The binder, a nanobody, covers a surface made mostly of β-strands on a GreA/GreB family elongation factor from Bradyrhizobium. Charged side chains lie there beside hydrophobic ones. All structures and binding effects here are predicted from computer models, not measured.

Target sequence: MISDTTAWSSAVRLGCEVKFVEIGTSHLRRGRLVLPDETRTANCISVLSPIGTALLGLGPGQSIRWTERGRERSLAVLEVRASGVSPQT

Starting binder: EVQLQESGGGLVQAGGSLRLSCAASGRTVSDLDTGWFRQAPGKEREFVAEILSSNGATYYADSVKGRFTISRDNAKNTVYLQMNSLKPEDTAVYYCAADTWEEPDKTYWGQGTQVTVSS

Predicted structure:
Amino acid sequence: MISDTTAWSSAVRLGCEVKFVEIGTSHLRRGRLVLPDETRTANCISVLSPIGTALLGLGPGQSIRWTERGRERSLAVLEVRASGVSPQT
Amino acid sequence: EVQLQESGGGLVQAGGSLRLSCAASGRTVSDLDTGWFRQAPGKEREFVAEILSSNGATYYADSVKGRFTISRDNAKNTVYLQMNSLKPEDTAVYYCAADTWEEPDKTYWGQGTQVTVSS
Repeated sequence: MISDTTAWSSAVRLGCEVKFVEIGTSHLRRGRLVLPDETRTANCISVLSPIGTALLGLGPGQSIRWTERGRERSLAVLEVRASGVSPQT
Repeated sequence: EVQLQESGGGLVQAGGSLRLSCAASGRTVSDLDTGWFRQAPGKEREFVAEILSSNGATYYADSVKGRFTISRDNAKNTVYLQMNSLKPEDTAVYYCAADTWEEPDKTYWGQGTQVTVSS
């Protein structure tokens, strides 16, 4: 088995750009995972937000289901771009 | 500018098959993440399937996995959705959609094609 767990591999981590969709919606989003104090634009996603927390550790093709305020939410990760891939600033 | 034109919708009995086509213009489909969304009456538009430009990987909503297949024909600049084992709950308007990392906040949409699955 070939490991793909390098620091910039397929898994979502702080600093990655992620393309994902919320299941059951047309809400397709692209964003960068950041620390809470770095959420400067609509394309930044705090790692402490419910969506940010759900995304951490997922790879392309993976999905997760969680409950938020008594409602079930689901998202699927479509693409991950590690740090050092455009755009970074 | 990207324009998308869907075709192939229609009326089909449960258990049947249809193939939807999405012809793209203005840009080659090999440079676009292209996919399908659908909107059933009274519901929000939802993700169905996507094929990535970067590596050709495909992704499907759980409700369609194993029944639907997305594919791309670069020579015809067209993306297809093969829909097998159709169910009444697949009844919806199906939209082709395209997006790129160069325009991260923009999605190009077609006008939609109706699929009706009778029981």

Numbering runs sequentially along each chain, with no antibody scheme. Every edit is to the binder, and each mutant is built from and compared with the best design so far, initially the starting binder.

## Mutant 1

Problem: Asp33 in CDR1 forms salt bridges with target Lys19 and Arg30, close to the like-charged target Glu79. Is Asp33 to Asn predicted to outperform the starting binder?

Solution: No, it underperforms and is dropped. The model cannot place it reliably. Losing attraction to the basic pair probably outweighs any relief from repulsion.

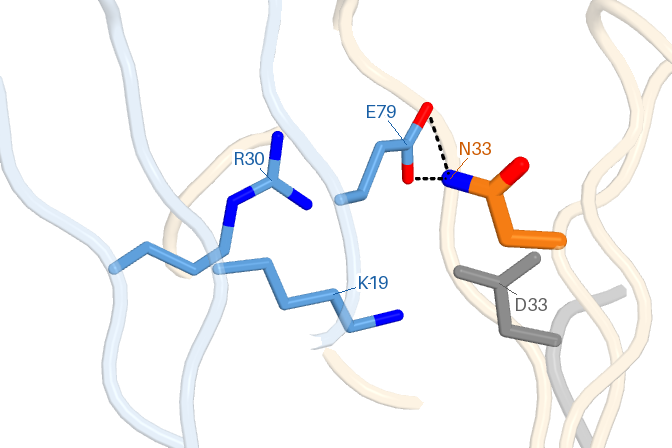
Asp33 to Asn near target Lys19, Arg30 and Glu79, with the old side chain gray, the new one orange and target residues blue. The close-ups each come from a single predicted structure, whose polar contacts are dashed; the text follows the consensus of the predictions, so the two can differ.

## Mutant 2

Problem: Glu50 in CDR2, like Asp33, pairs with target Lys19. Should Asp33 to Asn with Glu50 to Leu be prioritized?

Solution: No, predicted binding falls, and the pose is uncertain. Leucine does not rescue Asn33, perhaps because the lysine now loses another acidic partner.

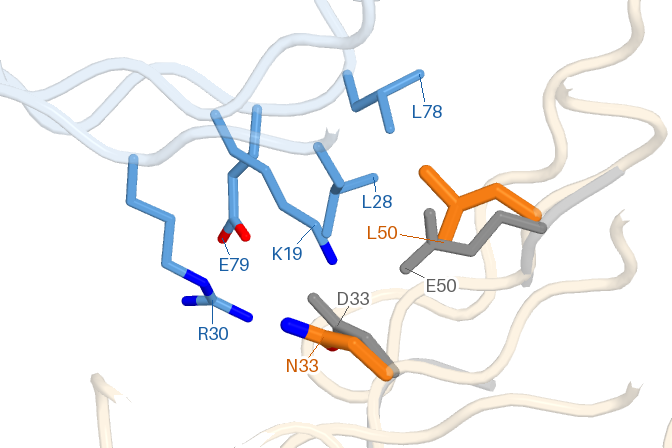
Asp33 to Asn and Glu50 to Leu, overlaid on the earlier pose near target Lys19 and Arg30.

## Mutant 3

Problem: The same acids, both bridging to target Lys19, become neutral polar residues. Do Asp33 to Gln and Glu50 to Thr improve predicted binding?

Solution: No, they make it worse, and no dependable pose emerges. Hydrogen-bonding groups appear to be poor substitutes for charge here.

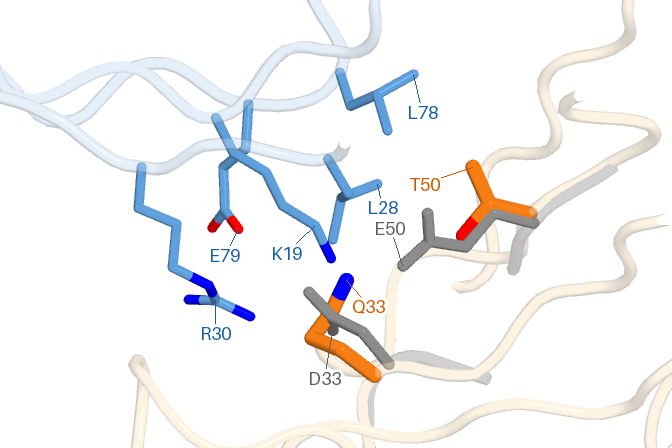
Asp33 to Gln and Glu50 to Thr, overlaid near target Lys19 and Arg30.

## Mutant 4

Problem: In CDR3, Thr100 makes a backbone hydrogen bond to target Arg30. Trp101 lies against target Glu17, Val18, Lys19, Arg30, Glu79 and Arg81, hydrogen-bonding to Glu79. Would Thr100 to Trp with Trp101 to Asp make a better binder?

Solution: Probably not; it looks worse in the model, with its placement unresolved. A tryptophan one position earlier may be unable to cover the same patch.

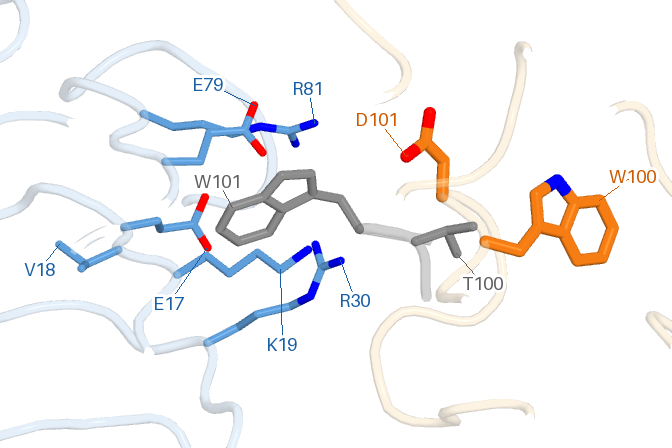
Thr100 to Trp and Trp101 to Asp, overlaid near target Glu17, Arg30 and Glu79.

## Mutant 5

Problem: Trp101 spans the target from Glu17 to Arg81. Is predicted binding lower or higher after Trp101 to Tyr?

Solution: Lower, and the pose is unreliable. Aromatic character alone seems insufficient; the broader indole ring may be needed to cover these long side chains.

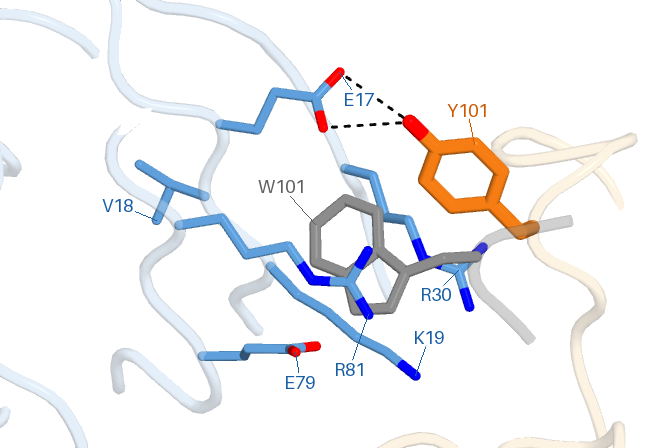
Trp101 to Tyr near target Glu17, Lys19, Glu79 and Arg81.

## Mutant 6

Problem: Ser54 in CDR2 grazes target Glu79, while Asp99 in CDR3 forms salt bridges with target Lys19 and Arg30. Does predicted binding survive Ser54 to Ile and Asp99 to Glu intact?

Solution: No, it weakens, with no trustworthy pose. The charge is preserved, so glutamate's extra length or isoleucine's bulk could be responsible.

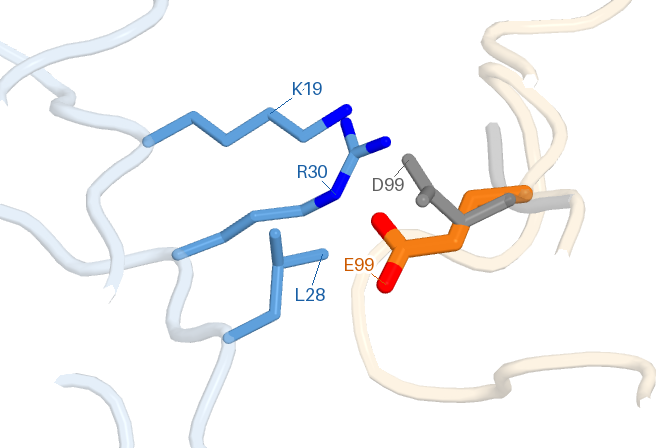
Asp99 to Glu, overlaid near target Lys19, Leu28 and Arg30.

## Mutant 7

Problem: Glu50 and Asp99 both pair with target Lys19, and Asp99 also with target Arg30. Is Glu50 to Val with Asp99 to Tyr expected to outperform the best design so far?

Solution: No, it underperforms and cannot be positioned reliably. Lost charge and crowding by tyrosine are both plausible causes.

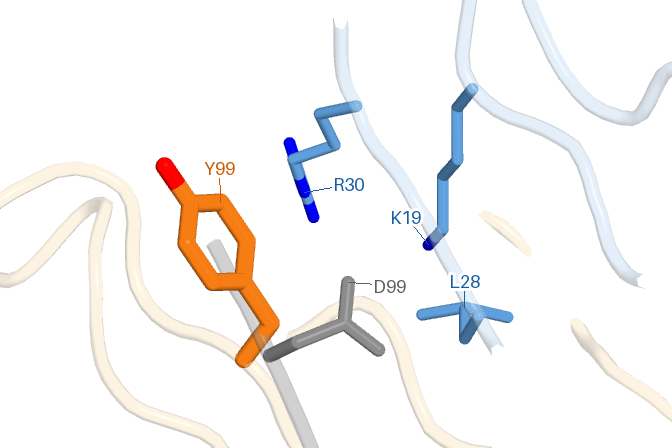
Asp99 to Tyr, overlaid near target Lys19, Leu28 and Arg30.

## Mutant 8

Problem: Asp99 bridges target Lys19 and Arg30. Should Asp99 to Asn alone be prioritized?

Solution: No, predicted binding falls, and the docking is doubtful. Asparagine keeps the shape without the charge, suggesting that a side chain this size needs the salt bridges in this pose. The starting binder remains the best design so far.

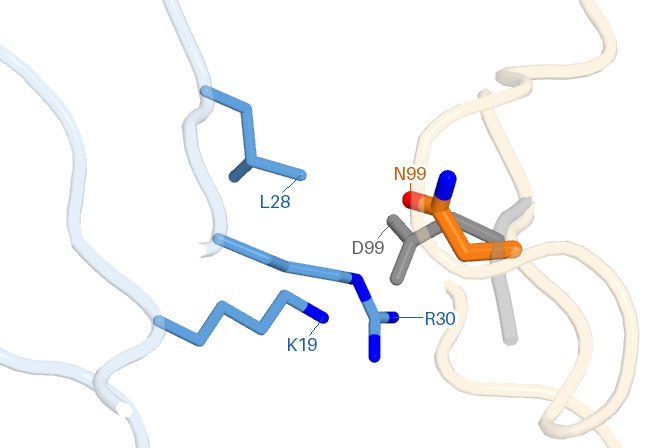
Asp99 to Asn, overlaid near target Lys19, Leu28 and Arg30.

## Mutant 9

Problem: Thr107 in CDR3 makes no lasting contact with the target. Does Thr107 to Met improve predicted binding?

Solution: Yes, greatly, and the edit is carried forward. Met107 rests on target Leu28, and the binder shifts. Framework Phe37 moves from target Ser26 to Val21, while framework Glu44 meets target Ile23 and hydrogen-bonds to target Ser74. Asp33 loses its salt bridge to target Arg30, and binder Arg45 its backbone hydrogen bond to target Ser26. Methionine's long, flexible side chain probably reaches hydrophobic surface that threonine cannot.

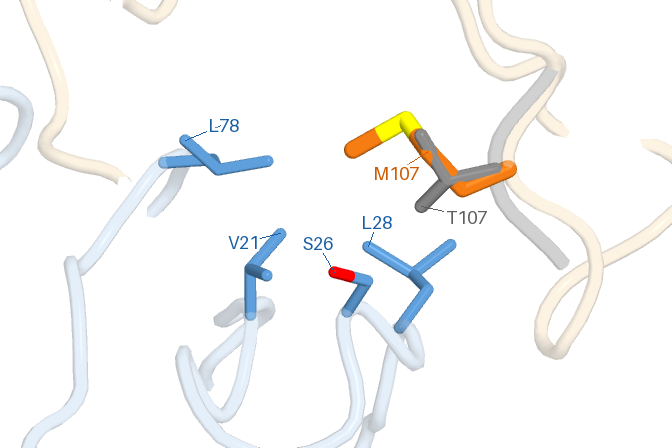
Thr107 to Met near target Val21 and Leu28, with the old binder laid onto the new pose.

## Mutant 10

Problem: In the Met107 design, Tyr59 in CDR2 sits against target Pro60, and Pro104 in CDR3 against target Arg30. Would Tyr59 to Phe with Pro104 to His make a better binder?

Solution: Probably not; it looks far worse in the model and has no clear pose. Either the missing hydroxyl or a loosened CDR3 loop could matter.

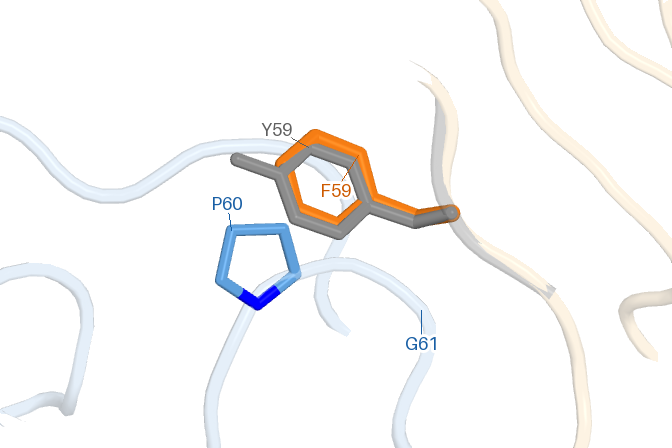
Tyr59 to Phe, overlaid near target Pro60 and Gly61.

## Mutant 11

Problem: Trp101 now leans on target Arg81, and Pro104 on target Arg30. Is predicted binding lower or higher after Trp101 to Tyr with Pro104 to Tyr?

Solution: Much lower, with placement uncertain. Tyr101 already did poorly alone, making it a suspect, though Tyr104 may contribute.

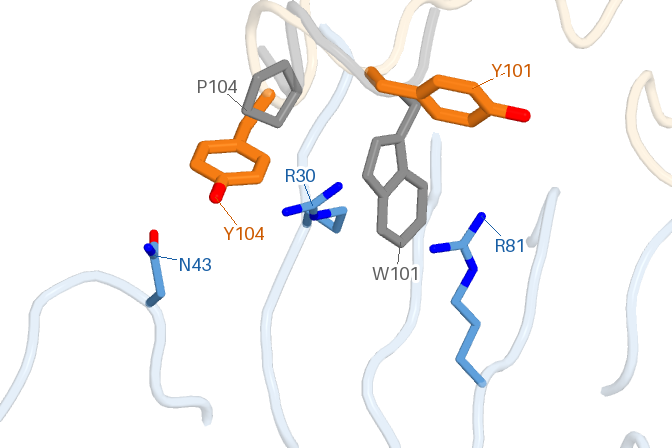
Trp101 to Tyr and Pro104 to Tyr, overlaid near target Arg30 and Arg81.

## Mutant 12

Problem: Leu52 in CDR2 contacts target Glu79, and Tyr59 contacts target Pro60. Does predicted binding survive Leu52 to Tyr and Tyr59 to Arg intact?

Solution: No, it weakens sharply, and the pose is unresolved. Tyrosine may crowd position 52, while arginine gives up a ring that suits the target's proline.

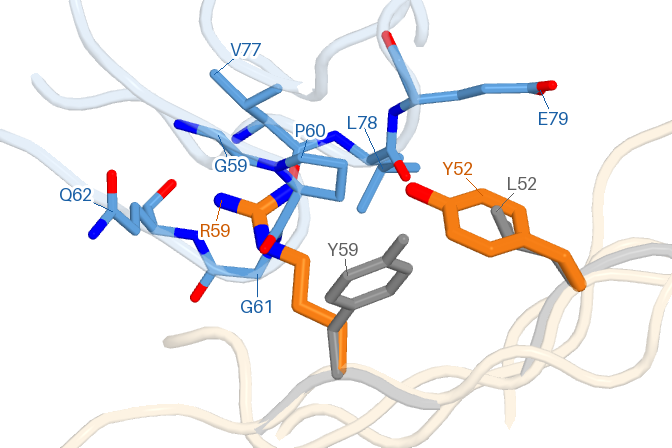
Leu52 to Tyr and Tyr59 to Arg, overlaid near target Pro60 and Glu79.

## Mutant 13

Problem: The rings of Tyr59 and Pro104 meet target Pro60 and Arg30, respectively. Is Tyr59 to Ser with Pro104 to Asp predicted to outperform the best design so far?

Solution: No, it underperforms badly and lacks a credible pose. Any attraction between aspartate and the arginine apparently fails to repay the lost packing.

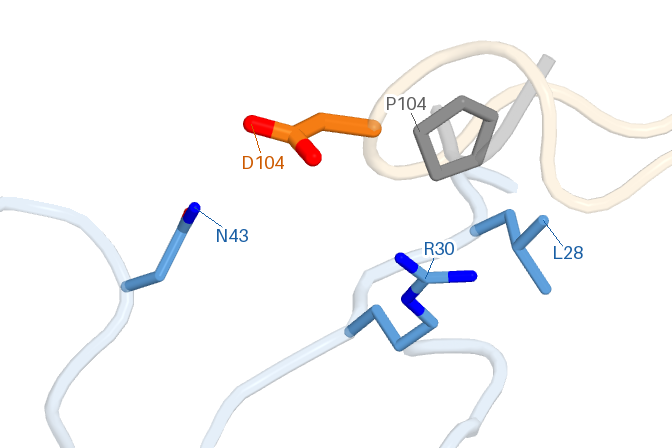
Pro104 to Asp, overlaid near target Leu28, Arg30 and Asn43.

## Mutant 14

Problem: Leu52 lies against target Glu79. Should Leu52 to Tyr on its own be prioritized?

Solution: No, predicted binding falls steeply, with no reliable placement. This edit is harmful even without Arg59, probably because the rigid ring does not fit leucine's space.

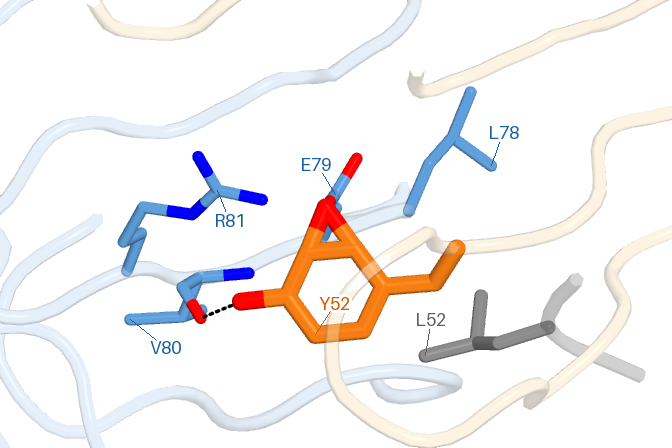
Leu52 to Tyr near target Leu78, Glu79 and Arg81.

## Mutant 15

Problem: Asp99 now touches target Leu28 and forms a salt bridge with target Lys19, while Pro104 touches target Arg30. Do Asp99 to Ser and Pro104 to Phe improve predicted binding?

Solution: Yes, and both are carried forward. Ser99 hydrogen-bonds to Lys19 and still touches Leu28. Phe104 lies against target Arg30 and Asn43, with a backbone-to-backbone hydrogen bond to Arg30. Unlike Asn99 earlier, a neutral residue is accepted, perhaps because serine is smaller or the pose has shifted. Neither edit can be credited alone.

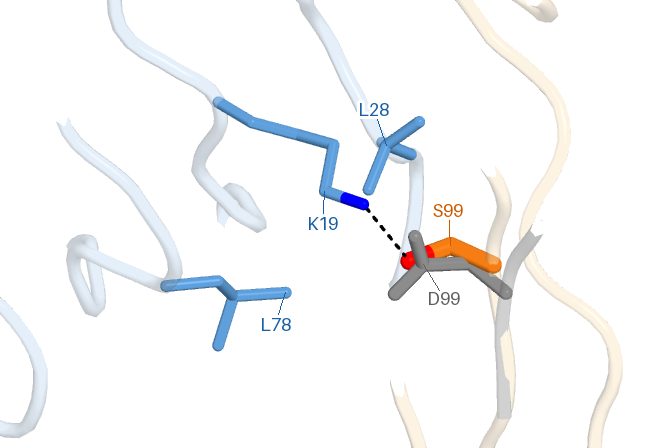
Asp99 to Ser near target Lys19, Leu28 and Leu78.

## Mutant 16

Problem: Ser53 in CDR2 has no persistent target contact, while Phe104 engages target Arg30 and Asn43. Would Ser53 to Ala with Phe104 to Pro make a better binder?

Solution: Probably, yes; predicted binding rises, and both edits are kept. Ala53 stays clear of the target, and the restored proline touches only Arg30, so the contacts do not explain the gain. Phe104 is evidently dispensable in this background.

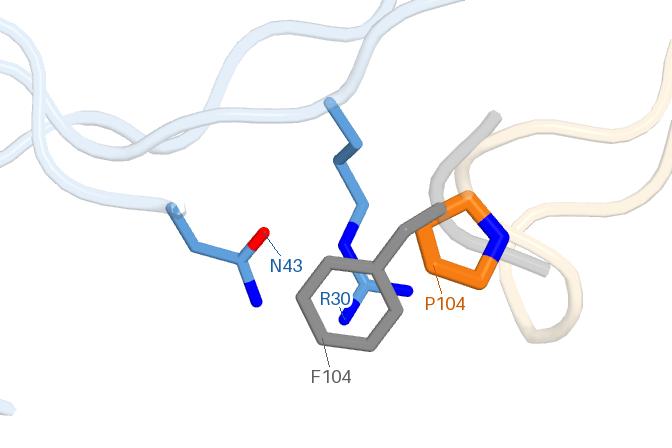
Phe104 to Pro near target Arg30 and Asn43.

## Mutant 17

Problem: Trp101 now covers target Glu17, Lys19, Arg30, Glu79 and Arg81, with a backbone hydrogen bond to Arg30. Met107 rests on target Val21 and Leu28. Is predicted binding lower or higher after Trp101 to Gln with Met107 to Leu?

Solution: Lower. Gln101 only brushes Arg81, and Leu107 only skims target Val21, Ser26 and Leu28. Ser99 also loses target Leu28, and framework Trp109 loses its hydrogen bond to the target's Ser26 backbone. Both replacements seem too small or short to maintain the packing.

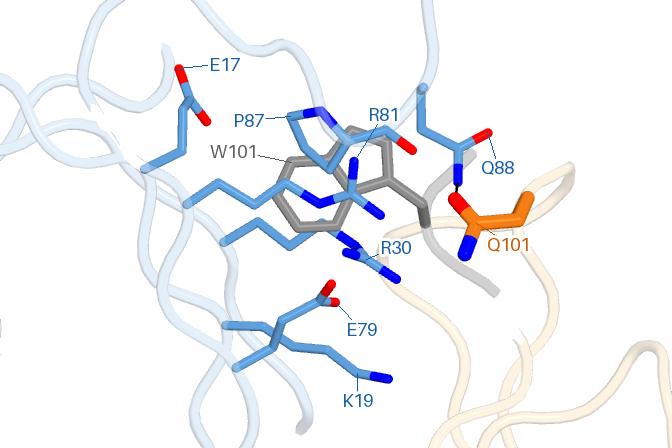
Trp101 to Gln near target Glu17, Lys19, Arg30, Glu79 and Arg81.

## Mutant 18

Problem: Leu52 contacts target Glu79, and Pro104 contacts target Arg30. Does predicted binding survive Leu52 to Gly and Pro104 to Val intact?

Solution: No, it weakens greatly, leaving the pose in doubt. Glycine removes a packing side chain, and both edits may make their loops more flexible.

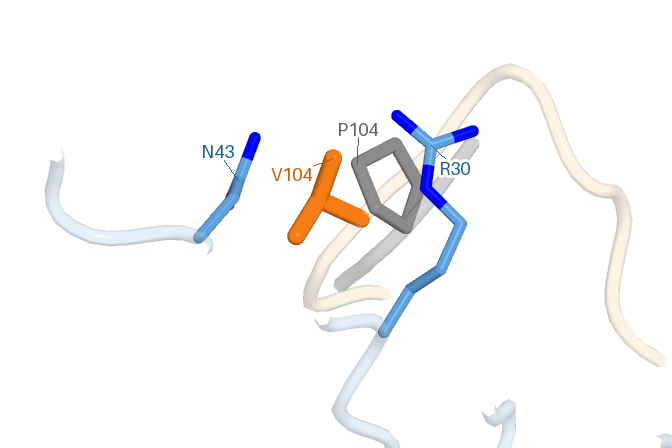
Pro104 to Val near target Arg30 and Asn43.

## Mutant 19

Problem: Ser54 lightly touches target Glu79 and Arg81, while Met107 covers target Val21 and Leu28. Is Ser54 to Pro with Met107 to Gly expected to outperform the best design so far?

Solution: No, it underperforms by a wide margin and cannot be placed reliably. Glycine likely forfeits the hydrophobic contact, though proline could also distort CDR2.

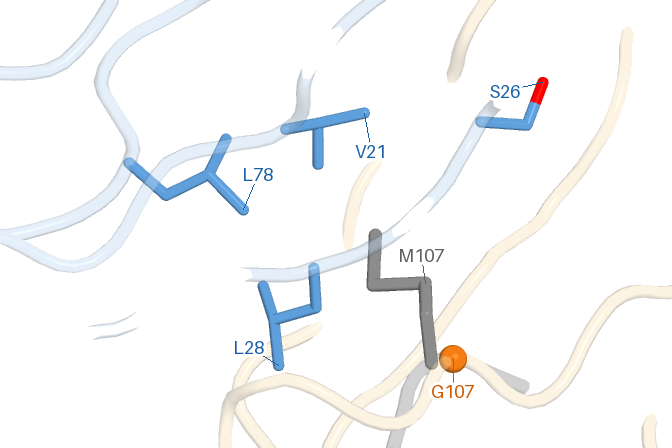
Met107 to Gly, overlaid near target Val21, Ser26 and Leu28.

## The resulting design

Mutant 16 is the best overall, differing from the start by Ser53 to Ala, Asp99 to Ser and Thr107 to Met. It is predicted to bind far better, and its interface is modelled with confidence.

Final binder: EVQLQESGGGLVQAGGSLRLSCAASGRTVSDLDTGWFRQAPGKEREFVAEILASNGATYYADSVKGRFTISRDNAKNTVYLQMNSLKPEDTAVYYCAASTWEEPDKMYWGQGTQVTVSS

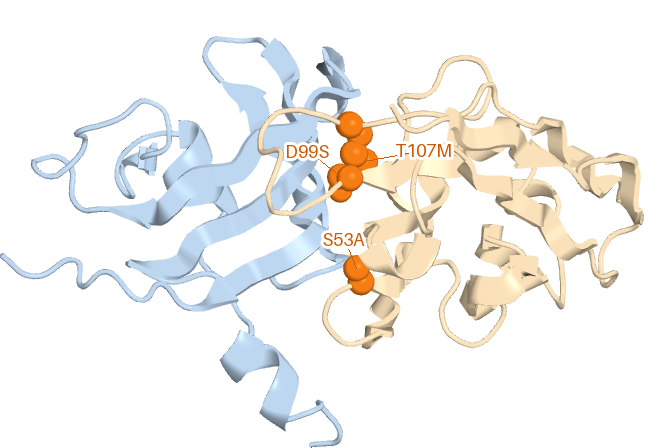
The final complex, with the target pale blue, the binder pale orange and side chains that differ from the start as orange spheres.

## What this target wants

The predictions favor a long hydrophobic side chain at binder position 107, with methionine covering target Val21 and Leu28. They also favor tryptophan at 101, spread across the charged patch from target Glu17 to Arg81. Beside target Lys19, they favor acidic Asp33 and, in the shifted pose, accept a small hydrogen-bonding serine at 99.

Binder Leu52, Tyr59 and Pro104 support these contacts at target Glu79, Pro60 and Arg30, although phenylalanine is tolerated at 104. Binder Phe37, Phe47 and Glu50 cover target Val21 or Leu78, binder Glu44 pairs with target Arg65, and binder Trp109 holds target Ser26.

The clearest edits to avoid are Asn33, Tyr52, Tyr101 and, in the starting pose, Asn99. Shortening Met107 or replacing Glu50 or Tyr59 also looks unfavorable, but those changes were tried only alongside others.